# Redesigning a minibinder for 5-formyltetrahydrofolate cyclo-ligase

The target is 5-formyltetrahydrofolate cyclo-ligase from Alphaproteobacteria.

Target sequence: MRKRIFRQLKRLSDQAVGADHRLAINLFGALSLCSGMVVSGYWPMRKEINVLPCLSALLSYGCRTALPVILEDKHALIFRAWSPGDQLVKGLYGTFEPRPDAEVVYPTLLLVPLVAFDRSGNRLGYGGGYYDRTLVSLHERHAIRAIGVGYAGQEVNCVPVGAHDVMLNGFLTENGFIKILE

Starting binder: MKKEEKKKIYKILLKIVNKLIKIIHRIIEIFSKSKGGSESLKSETYEAFFKLFVFLAKIKNKLRKKLKK

Predicted structure:
Amino acid sequence: MRKRIFRQLKRLSDQAVGADHRLAINLFGALSLCSGMVVSGYWPMRKEINVLPCLSALLSYGCRTALPVILEDKHALIFRAWSPGDQLVKGLYGTFEPRPDAEVVYPTLLLVPLVAFDRSGNRLGYGGGYYDRTLVSLHERHAIRAIGVGYAGQEVNCVPVGAHDVMLNGFLTENGFIKILE
Amino acid sequence: MKKEEKKKIYKILLKIVNKLIKIIHRIIEIFSKSKGGSESLKSETYEAFFKLFVFLAKIKNKLRKKLKK
Repeated sequence: MRKRIFRQLKRLSDQAVGADHRLAINLFGALSLCSGMVVSGYWPMRKEINVLPCLSALLSYGCRTALPVILEDKHALIFRAWSPGDQLVKGLYGTFEPRPDAEVVYPTLLLVPLVAFDRSGNRLGYGGGYYDRTLVSLHERHAIRAIGVGYAGQEVNCVPVGAHDVMLNGFLTENGFIKILE
Repeated sequence: MKKEEKKKIYKILLKIVNKLIKIIHRIIEIFSKSKGGSESLKSETYEAFFKLFVFLAKIKNKLRKKLKK
């Protein structure tokens, strides 16, 4: 499933002119946002939908933004404050991350990257289980909303689920928002 | 200008900004379902509306701060 979807991601990326801007506008149409809210994104890989316009619009609205950091394999992510235009460093697992001296923050809204998703609220991630562990950890701390983000074409009929997979509150694409949980 | 009169103006402006954001969202929704036009022209249109949307989000944030005092 991952290999087939990765091939489709290239096609979706090539065909999705303006999808990043539509995604950002759809975010604000679908979600209740507060000034001062901490929202996590991700540094987009070349094929993933570009979430940076979402982060820029959130900053303009008065939110704080953050990116994930992988400290240890098979552990929950931490988040450090980061805004578009801030410096990035290469992390231990080849990801681009905020500087190590950036403030650690705890998001209440998470924009979660995915490979595929379904209408039941399941997602296929990149295989590390980082977000599943992270959502469990953050939920113990405070109420959160976790929104999977991707191209509309990343929807599949059924995502294989594991015992520890965490269901998301919804999915956001360039075509709109799909509500799963309240 | 009195503090109460300024607050009244800020509330009116906030209502206007919220309506404009809603209109932009509606326009983008209509454009995303349109089958006409080139993808290049659609991309330019989305970018123009996104820039306006970001500007309005900044104004909304400033107005909300003014109302909090």

Every structure and binding effect described here was computed, and none was measured.

## 1. Lysine 60 to arginine

With binder lysine 60 changed to arginine, predicted binding came out weaker than for the starting design, which remained the running best. Lys60, in the binder's second helix, had rested against target Tyr61. Arginine kept the positive charge, but the variant could not be placed reliably, leaving the cause unclear.

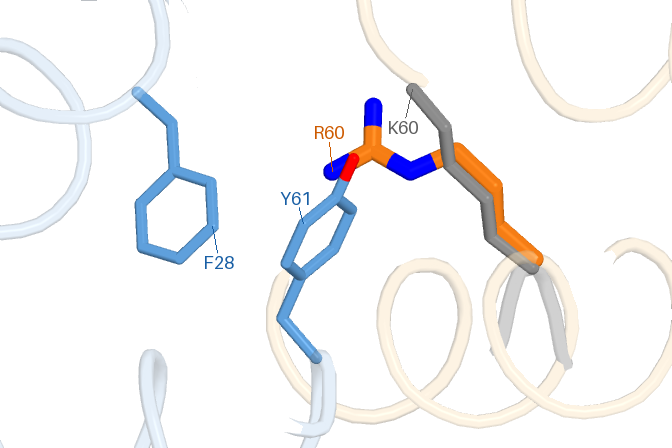
Lysine 60 to arginine, laid onto the earlier pose near target Phe28 and Tyr61, with the old side chain gray, the new one orange and target residues blue. In every panel, a dashed line is a polar contact in that particular model; only those that persist from model to model count as bonds in the text.

## 2. Phenylalanine 50 to asparagine, lysine 58 to threonine

Relative to the running best, changing phenylalanine 50 to asparagine and lysine 58 to threonine weakened the predicted interaction. Binder Phe50 had covered target His21, Ala24 and Pro53, while Lys58 met target Ser60. No dependable pose emerged. Small, polar asparagine may suit that largely nonpolar patch poorly, though either change could be responsible.

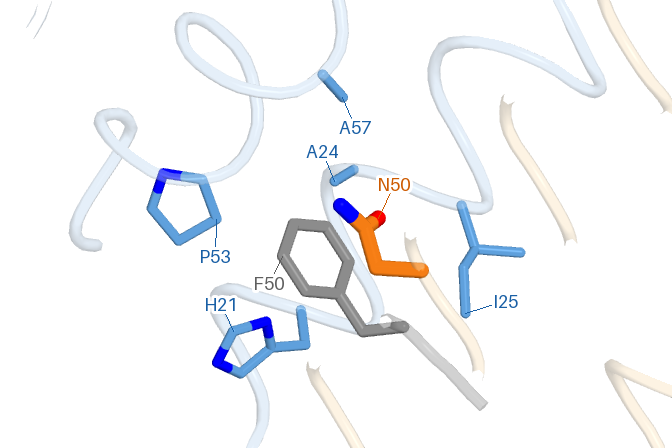
Phenylalanine 50 to asparagine, near target His21, Ala24, Ile25, Pro53 and Ala57.

## 3. Phenylalanine 53 to histidine

When the binder took on phenylalanine 53 to histidine, its predicted engagement was impaired. The original ring had lain against target Ile25 and Phe28. The new pose was uncertain, but a more polar ring is plausibly a poor partner for these greasy residues.

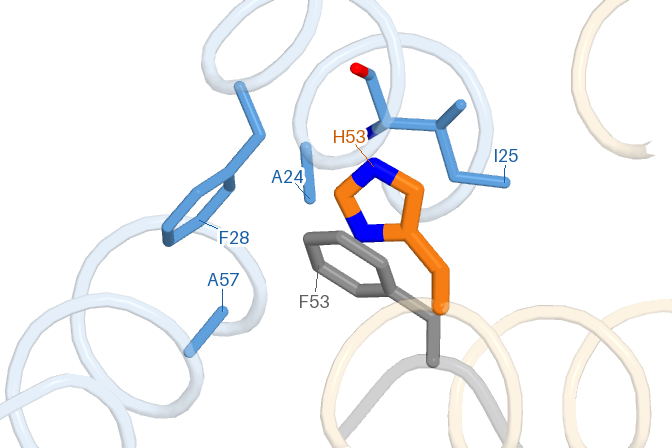
Phenylalanine 53 to histidine, near target Ala24, Ile25, Phe28 and Ala57.

## 4. Valine 54 to asparagine, alanine 57 to threonine

Introduced together, valine 54 to asparagine and alanine 57 to threonine compromised the predicted affinity. Binder Val54 had touched target Ala57, and binder Ala57 had touched target Ser60. Both replacements add polarity and are less comfortable in a helix, which might explain the loss, but there was no trustworthy pose to inspect.

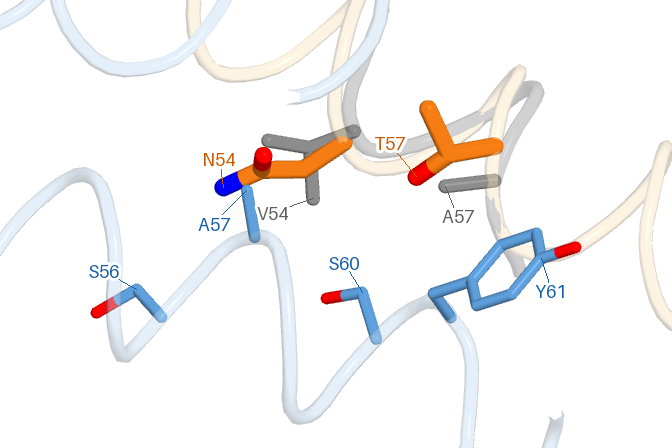
Valine 54 to asparagine and alanine 57 to threonine, near target Ser56, Ala57, Ser60 and Tyr61.

## 5. Phenylalanine 53 to isoleucine

The phenylalanine 53 to isoleucine variant was predicted to bind less strongly than the running best. Its position on the target was unresolved. Since isoleucine is also nonpolar, the result suggests that shape matters too beside target Ile25 and Phe28.

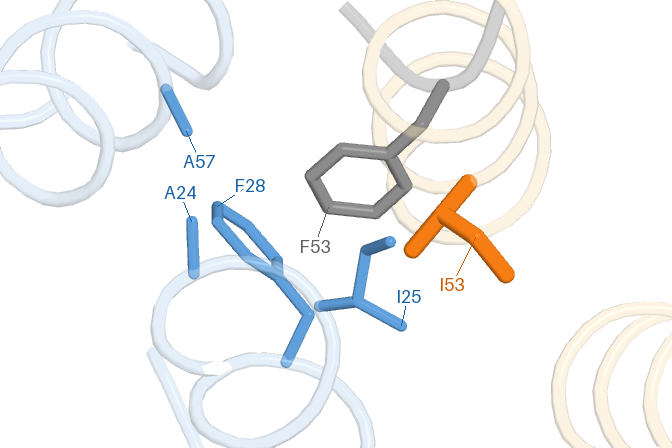
Phenylalanine 53 to isoleucine, near target Ala24, Ile25, Phe28 and Ala57.

## 6. Phenylalanine 50 to isoleucine

With phenylalanine 50 to isoleucine in place, predicted binding was stronger, and this became the running best. Ile50 kept target His21 and Ala24 but traded Pro53 for Ile25. Binder Tyr46 gained target His21, and Val54 reached target Phe28 and Ser60. Closer packing here may have outweighed the loosening of binder Asn61 and Arg64 from target Tyr61.

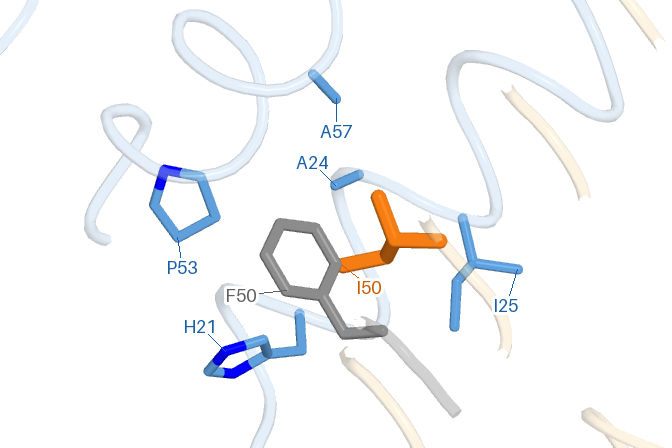
Phenylalanine 50 to isoleucine, near target His21, Ala24, Ile25, Pro53 and Ala57.

## 7. Histidine 25 to glutamine

With histidine 25 changed to glutamine, predicted binding came out about equal to the running best, which was kept. His25, in the binder's first helix, had only grazed target Ile25, Asn26 and Gly29, so there was probably little to lose. Glutamine brushed Gly29 alone, and a hydrogen bond from binder Glu47 to target His21 disappeared.

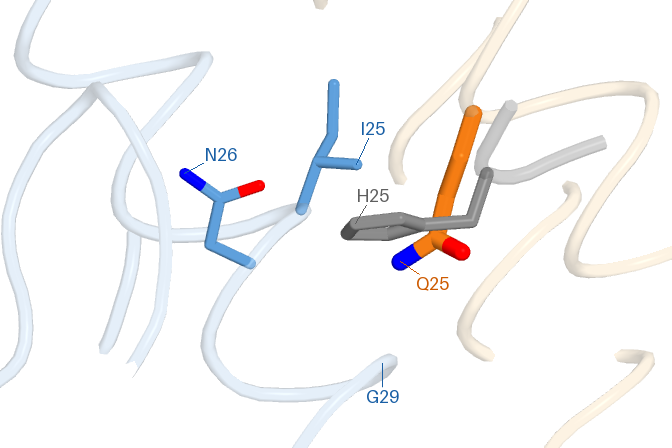
Histidine 25 to glutamine, near target Ile25, Asn26 and Gly29.

## 8. Asparagine 61 to histidine

Changing asparagine 61 to histidine made the predicted interaction neither stronger nor weaker, and it was not adopted. Asparagine had skimmed target Leu33, Cys34, Ser35 and Tyr61, and histidine skimmed just Leu33 and Tyr61. Binder Glu47 again lost its hydrogen bond, at no apparent cost.

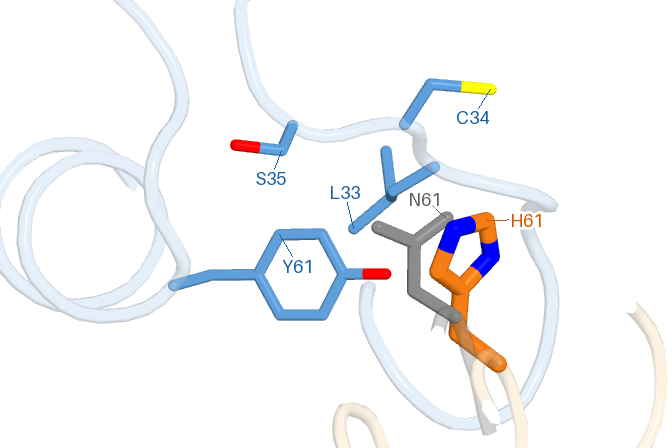
Asparagine 61 to histidine, near target Leu33, Cys34, Ser35 and Tyr61.

## 9. Isoleucine 50 to tyrosine

When the binder took on isoleucine 50 to tyrosine, its predicted engagement was enhanced, giving a new running best. Tyr50 sat against target His21, Ala24 and Pro53, as phenylalanine had, and added a hydrogen bond to the Pro53 backbone. A ring tipped with a hydroxyl seems to serve both needs of this patch. Binder His25 also gained a bond to the target's Ile25 backbone and contact with Phe28, while some contacts from Ile50's neighbors fell away.

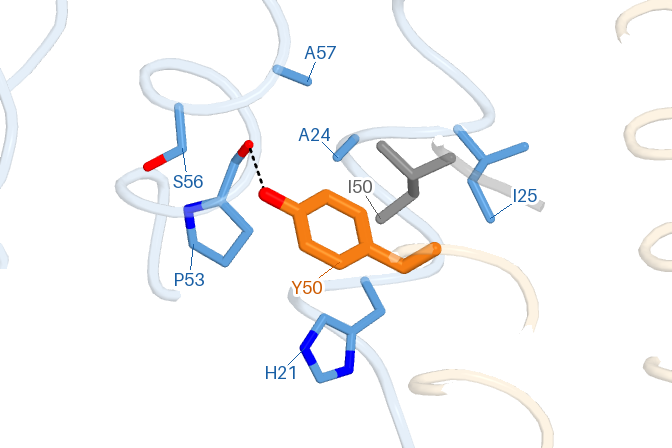
Isoleucine 50 to tyrosine, near target His21, Ala24, Ile25, Pro53, Ser56 and Ala57.

## 10. Histidine 25 to glutamine, glutamate 47 to glutamine

Together, histidine 25 to glutamine and glutamate 47 to glutamine lowered the predicted affinity, and neither was kept. Binder His25 had by now been bonding to the backbone of target Ile25 and Gly29 and leaning on Phe28. Glutamine held only Ile25, while binder residue 47 still met target His21. Histidine may have had more to lose than in design 7, though removing the charge at 47 could also matter.

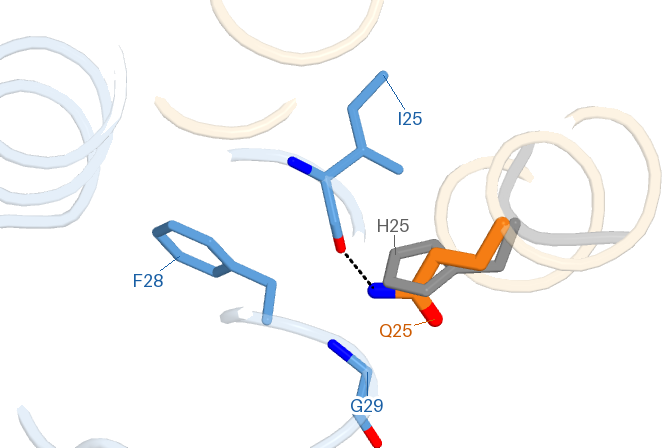
Histidine 25 to glutamine, near target Ile25, Phe28 and Gly29.

## 11. Asparagine 61 to histidine, with Tyr50

The asparagine 61 to histidine variant was predicted to bind about as strongly as the running best, which stood. Histidine kept contact with target Tyr61, bonded to its backbone and reached Gly62. Binder His25 meanwhile lost its bond to target Ile25 and its contact with Phe28, perhaps cancelling the gain.

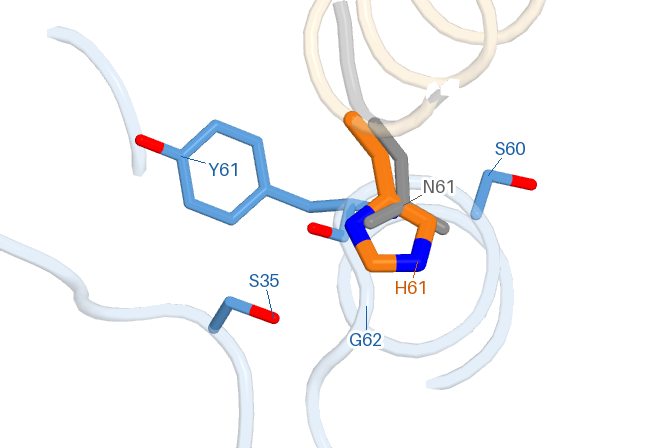
Asparagine 61 to histidine, near target Ser35, Ser60, Tyr61 and Gly62.

## 12. Glutamate 47 to glycine, tyrosine 50 to arginine

With glutamate 47 to glycine and tyrosine 50 to arginine in place, predicted binding was far weaker than for the running best. Both original residues had touched target His21, and no credible pose remained. Glycine can destabilize a helix, and arginine would bring charge to the patch that tyrosine had filled. Either could have contributed.

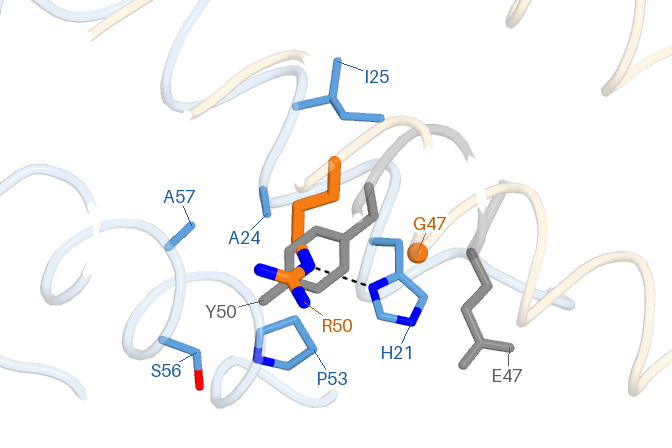
Glutamate 47 to glycine and tyrosine 50 to arginine, near target His21, Ala24, Ile25, Pro53, Ser56 and Ala57.

## 13. Alanine 57 to leucine

With alanine 57 changed to leucine, predicted binding came out far stronger, making this the running best. Alanine had reached only target Ser60 and Tyr61. Leucine kept both and extended to target Phe28 and Ala57, apparently filling a hydrophobic space that a methyl group left open. The gain came despite binder His25 losing its bond to target Ile25 and its packing against Gly29.

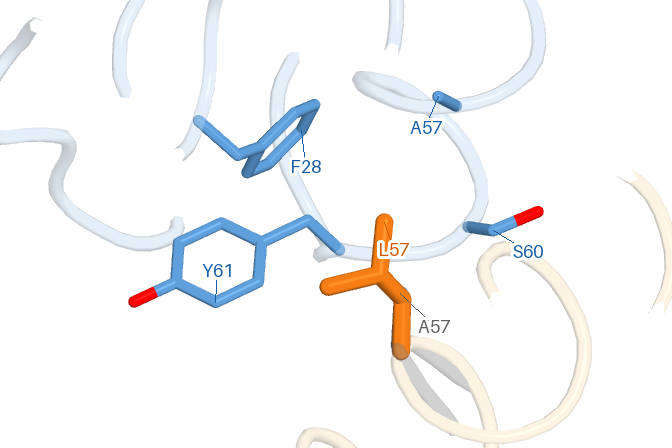
Alanine 57 to leucine, near target Phe28, Ala57, Ser60 and Tyr61.

## 14. Tyrosine 50 to isoleucine

Relative to the running best, changing tyrosine 50 to isoleucine made the predicted interaction far weaker. Isoleucine touched only target His21, giving up Ala24, Pro53 and the backbone hydrogen bond. The binder shifted: its Ser32 found target Arg22, while Glu39 and Tyr46 left target Val17. Isoleucine had helped in design 6, but here it apparently could not anchor the helix as tyrosine did.

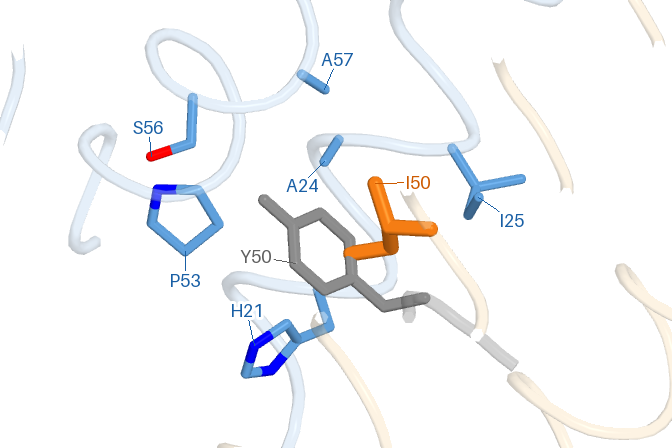
Tyrosine 50 to isoleucine, near target His21, Ala24, Ile25, Pro53, Ser56 and Ala57.

## 15. Isoleucine 28 to tyrosine, phenylalanine 53 to leucine

When the binder took on isoleucine 28 to tyrosine and phenylalanine 53 to leucine, its predicted engagement was enhanced, and both changes were carried forward. In the first helix, Ile28 had touched only target Ile25. Tyrosine spread across target Arg22, Ile25 and Asn26 and hydrogen bonded to Asn26. Binder Leu53 preserved the contacts with target Ile25 and Phe28, and His25 bonded to the target backbone at Ile25 and Gly29. The wider reach of tyrosine is a plausible explanation, but neither change was tested alone.

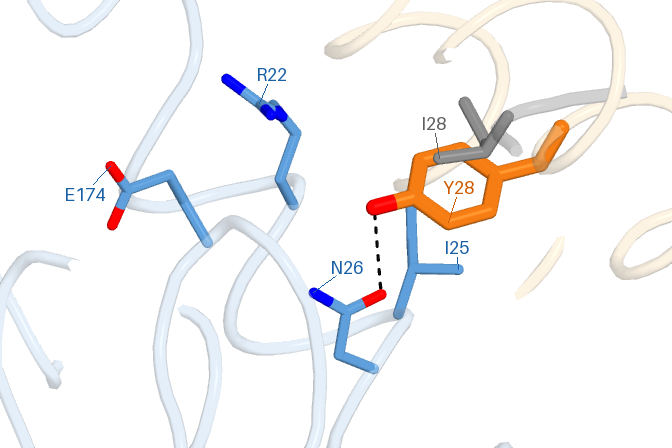
Isoleucine 28 to tyrosine, near target Arg22, Ile25, Asn26 and Glu174.

## 16. Glutamate 47 to arginine, asparagine 61 to aspartate

Introduced together, glutamate 47 to arginine and asparagine 61 to aspartate severely compromised the predicted affinity, so both were dropped. Arg47 still touched target His21, and Asp61 even added a hydrogen bond to target Tyr61. Elsewhere, binder His25 lost its Ile25 bond and Phe28 contact on the target, and Tyr46 moved from target Val17 to His21 and Ile25. These contacts do not readily explain so large a loss, and the altered charges may have played a part.

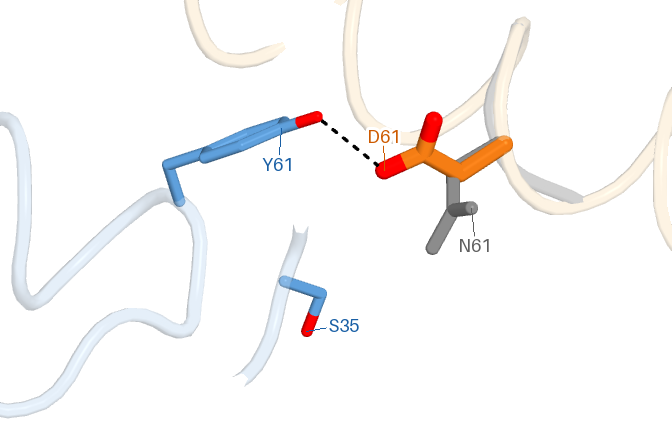
Asparagine 61 to aspartate, with the old binder laid onto the new pose, near target Ser35 and Tyr61.

## The final binder

Design 15 was the best overall, with a confidently modelled interface and far stronger predicted binding than the start. It carried Tyr28, Tyr50, Leu53 and Leu57.

Final sequence: MKKEEKKKIYKILLKIVNKLIKIIHRIYEIFSKSKGGSESLKSETYEAFYKLLVFLLKIKNKLRKKLKK

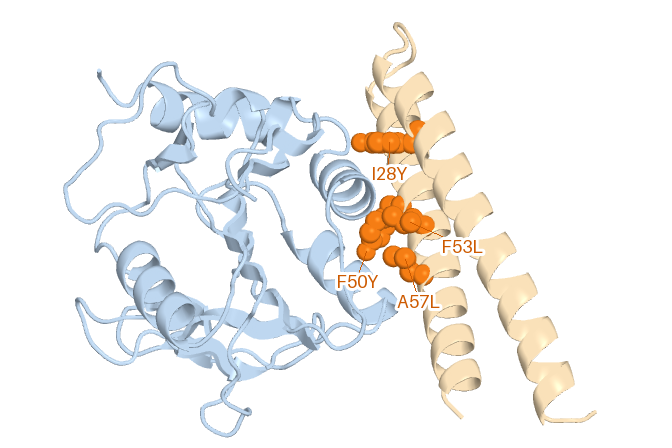
The final complex, with the target pale blue, the binder pale orange and side chains that differ from the start as orange spheres.

## What this target wants

The predictions favor a nonpolar core along the binder's second helix, with hydrogen bonds around it. The clearest preferences are tyrosine at 50, covering target His21, Ala24 and Pro53 while bonding to the backbone, and leucine at 57, reaching between target Phe28 and Tyr61. At 53, phenylalanine or leucine suited target Ile25 and Phe28, whereas histidine and isoleucine did not.

On the first helix, the favored design pairs His25, bonded to the target backbone, with Tyr28 beside target Asn26, although the benefit of Tyr28 was never separated from that of Leu53. Binder position 61 accepted either asparagine or histidine.

The predictions argue against arginine at 60 and, more tentatively because the changes came in pairs, against small polar residues at 50, 54 and 57, arginine at 50, aspartate at 61, and replacing Glu47. An extra hydrogen bond did not by itself guarantee a predicted gain.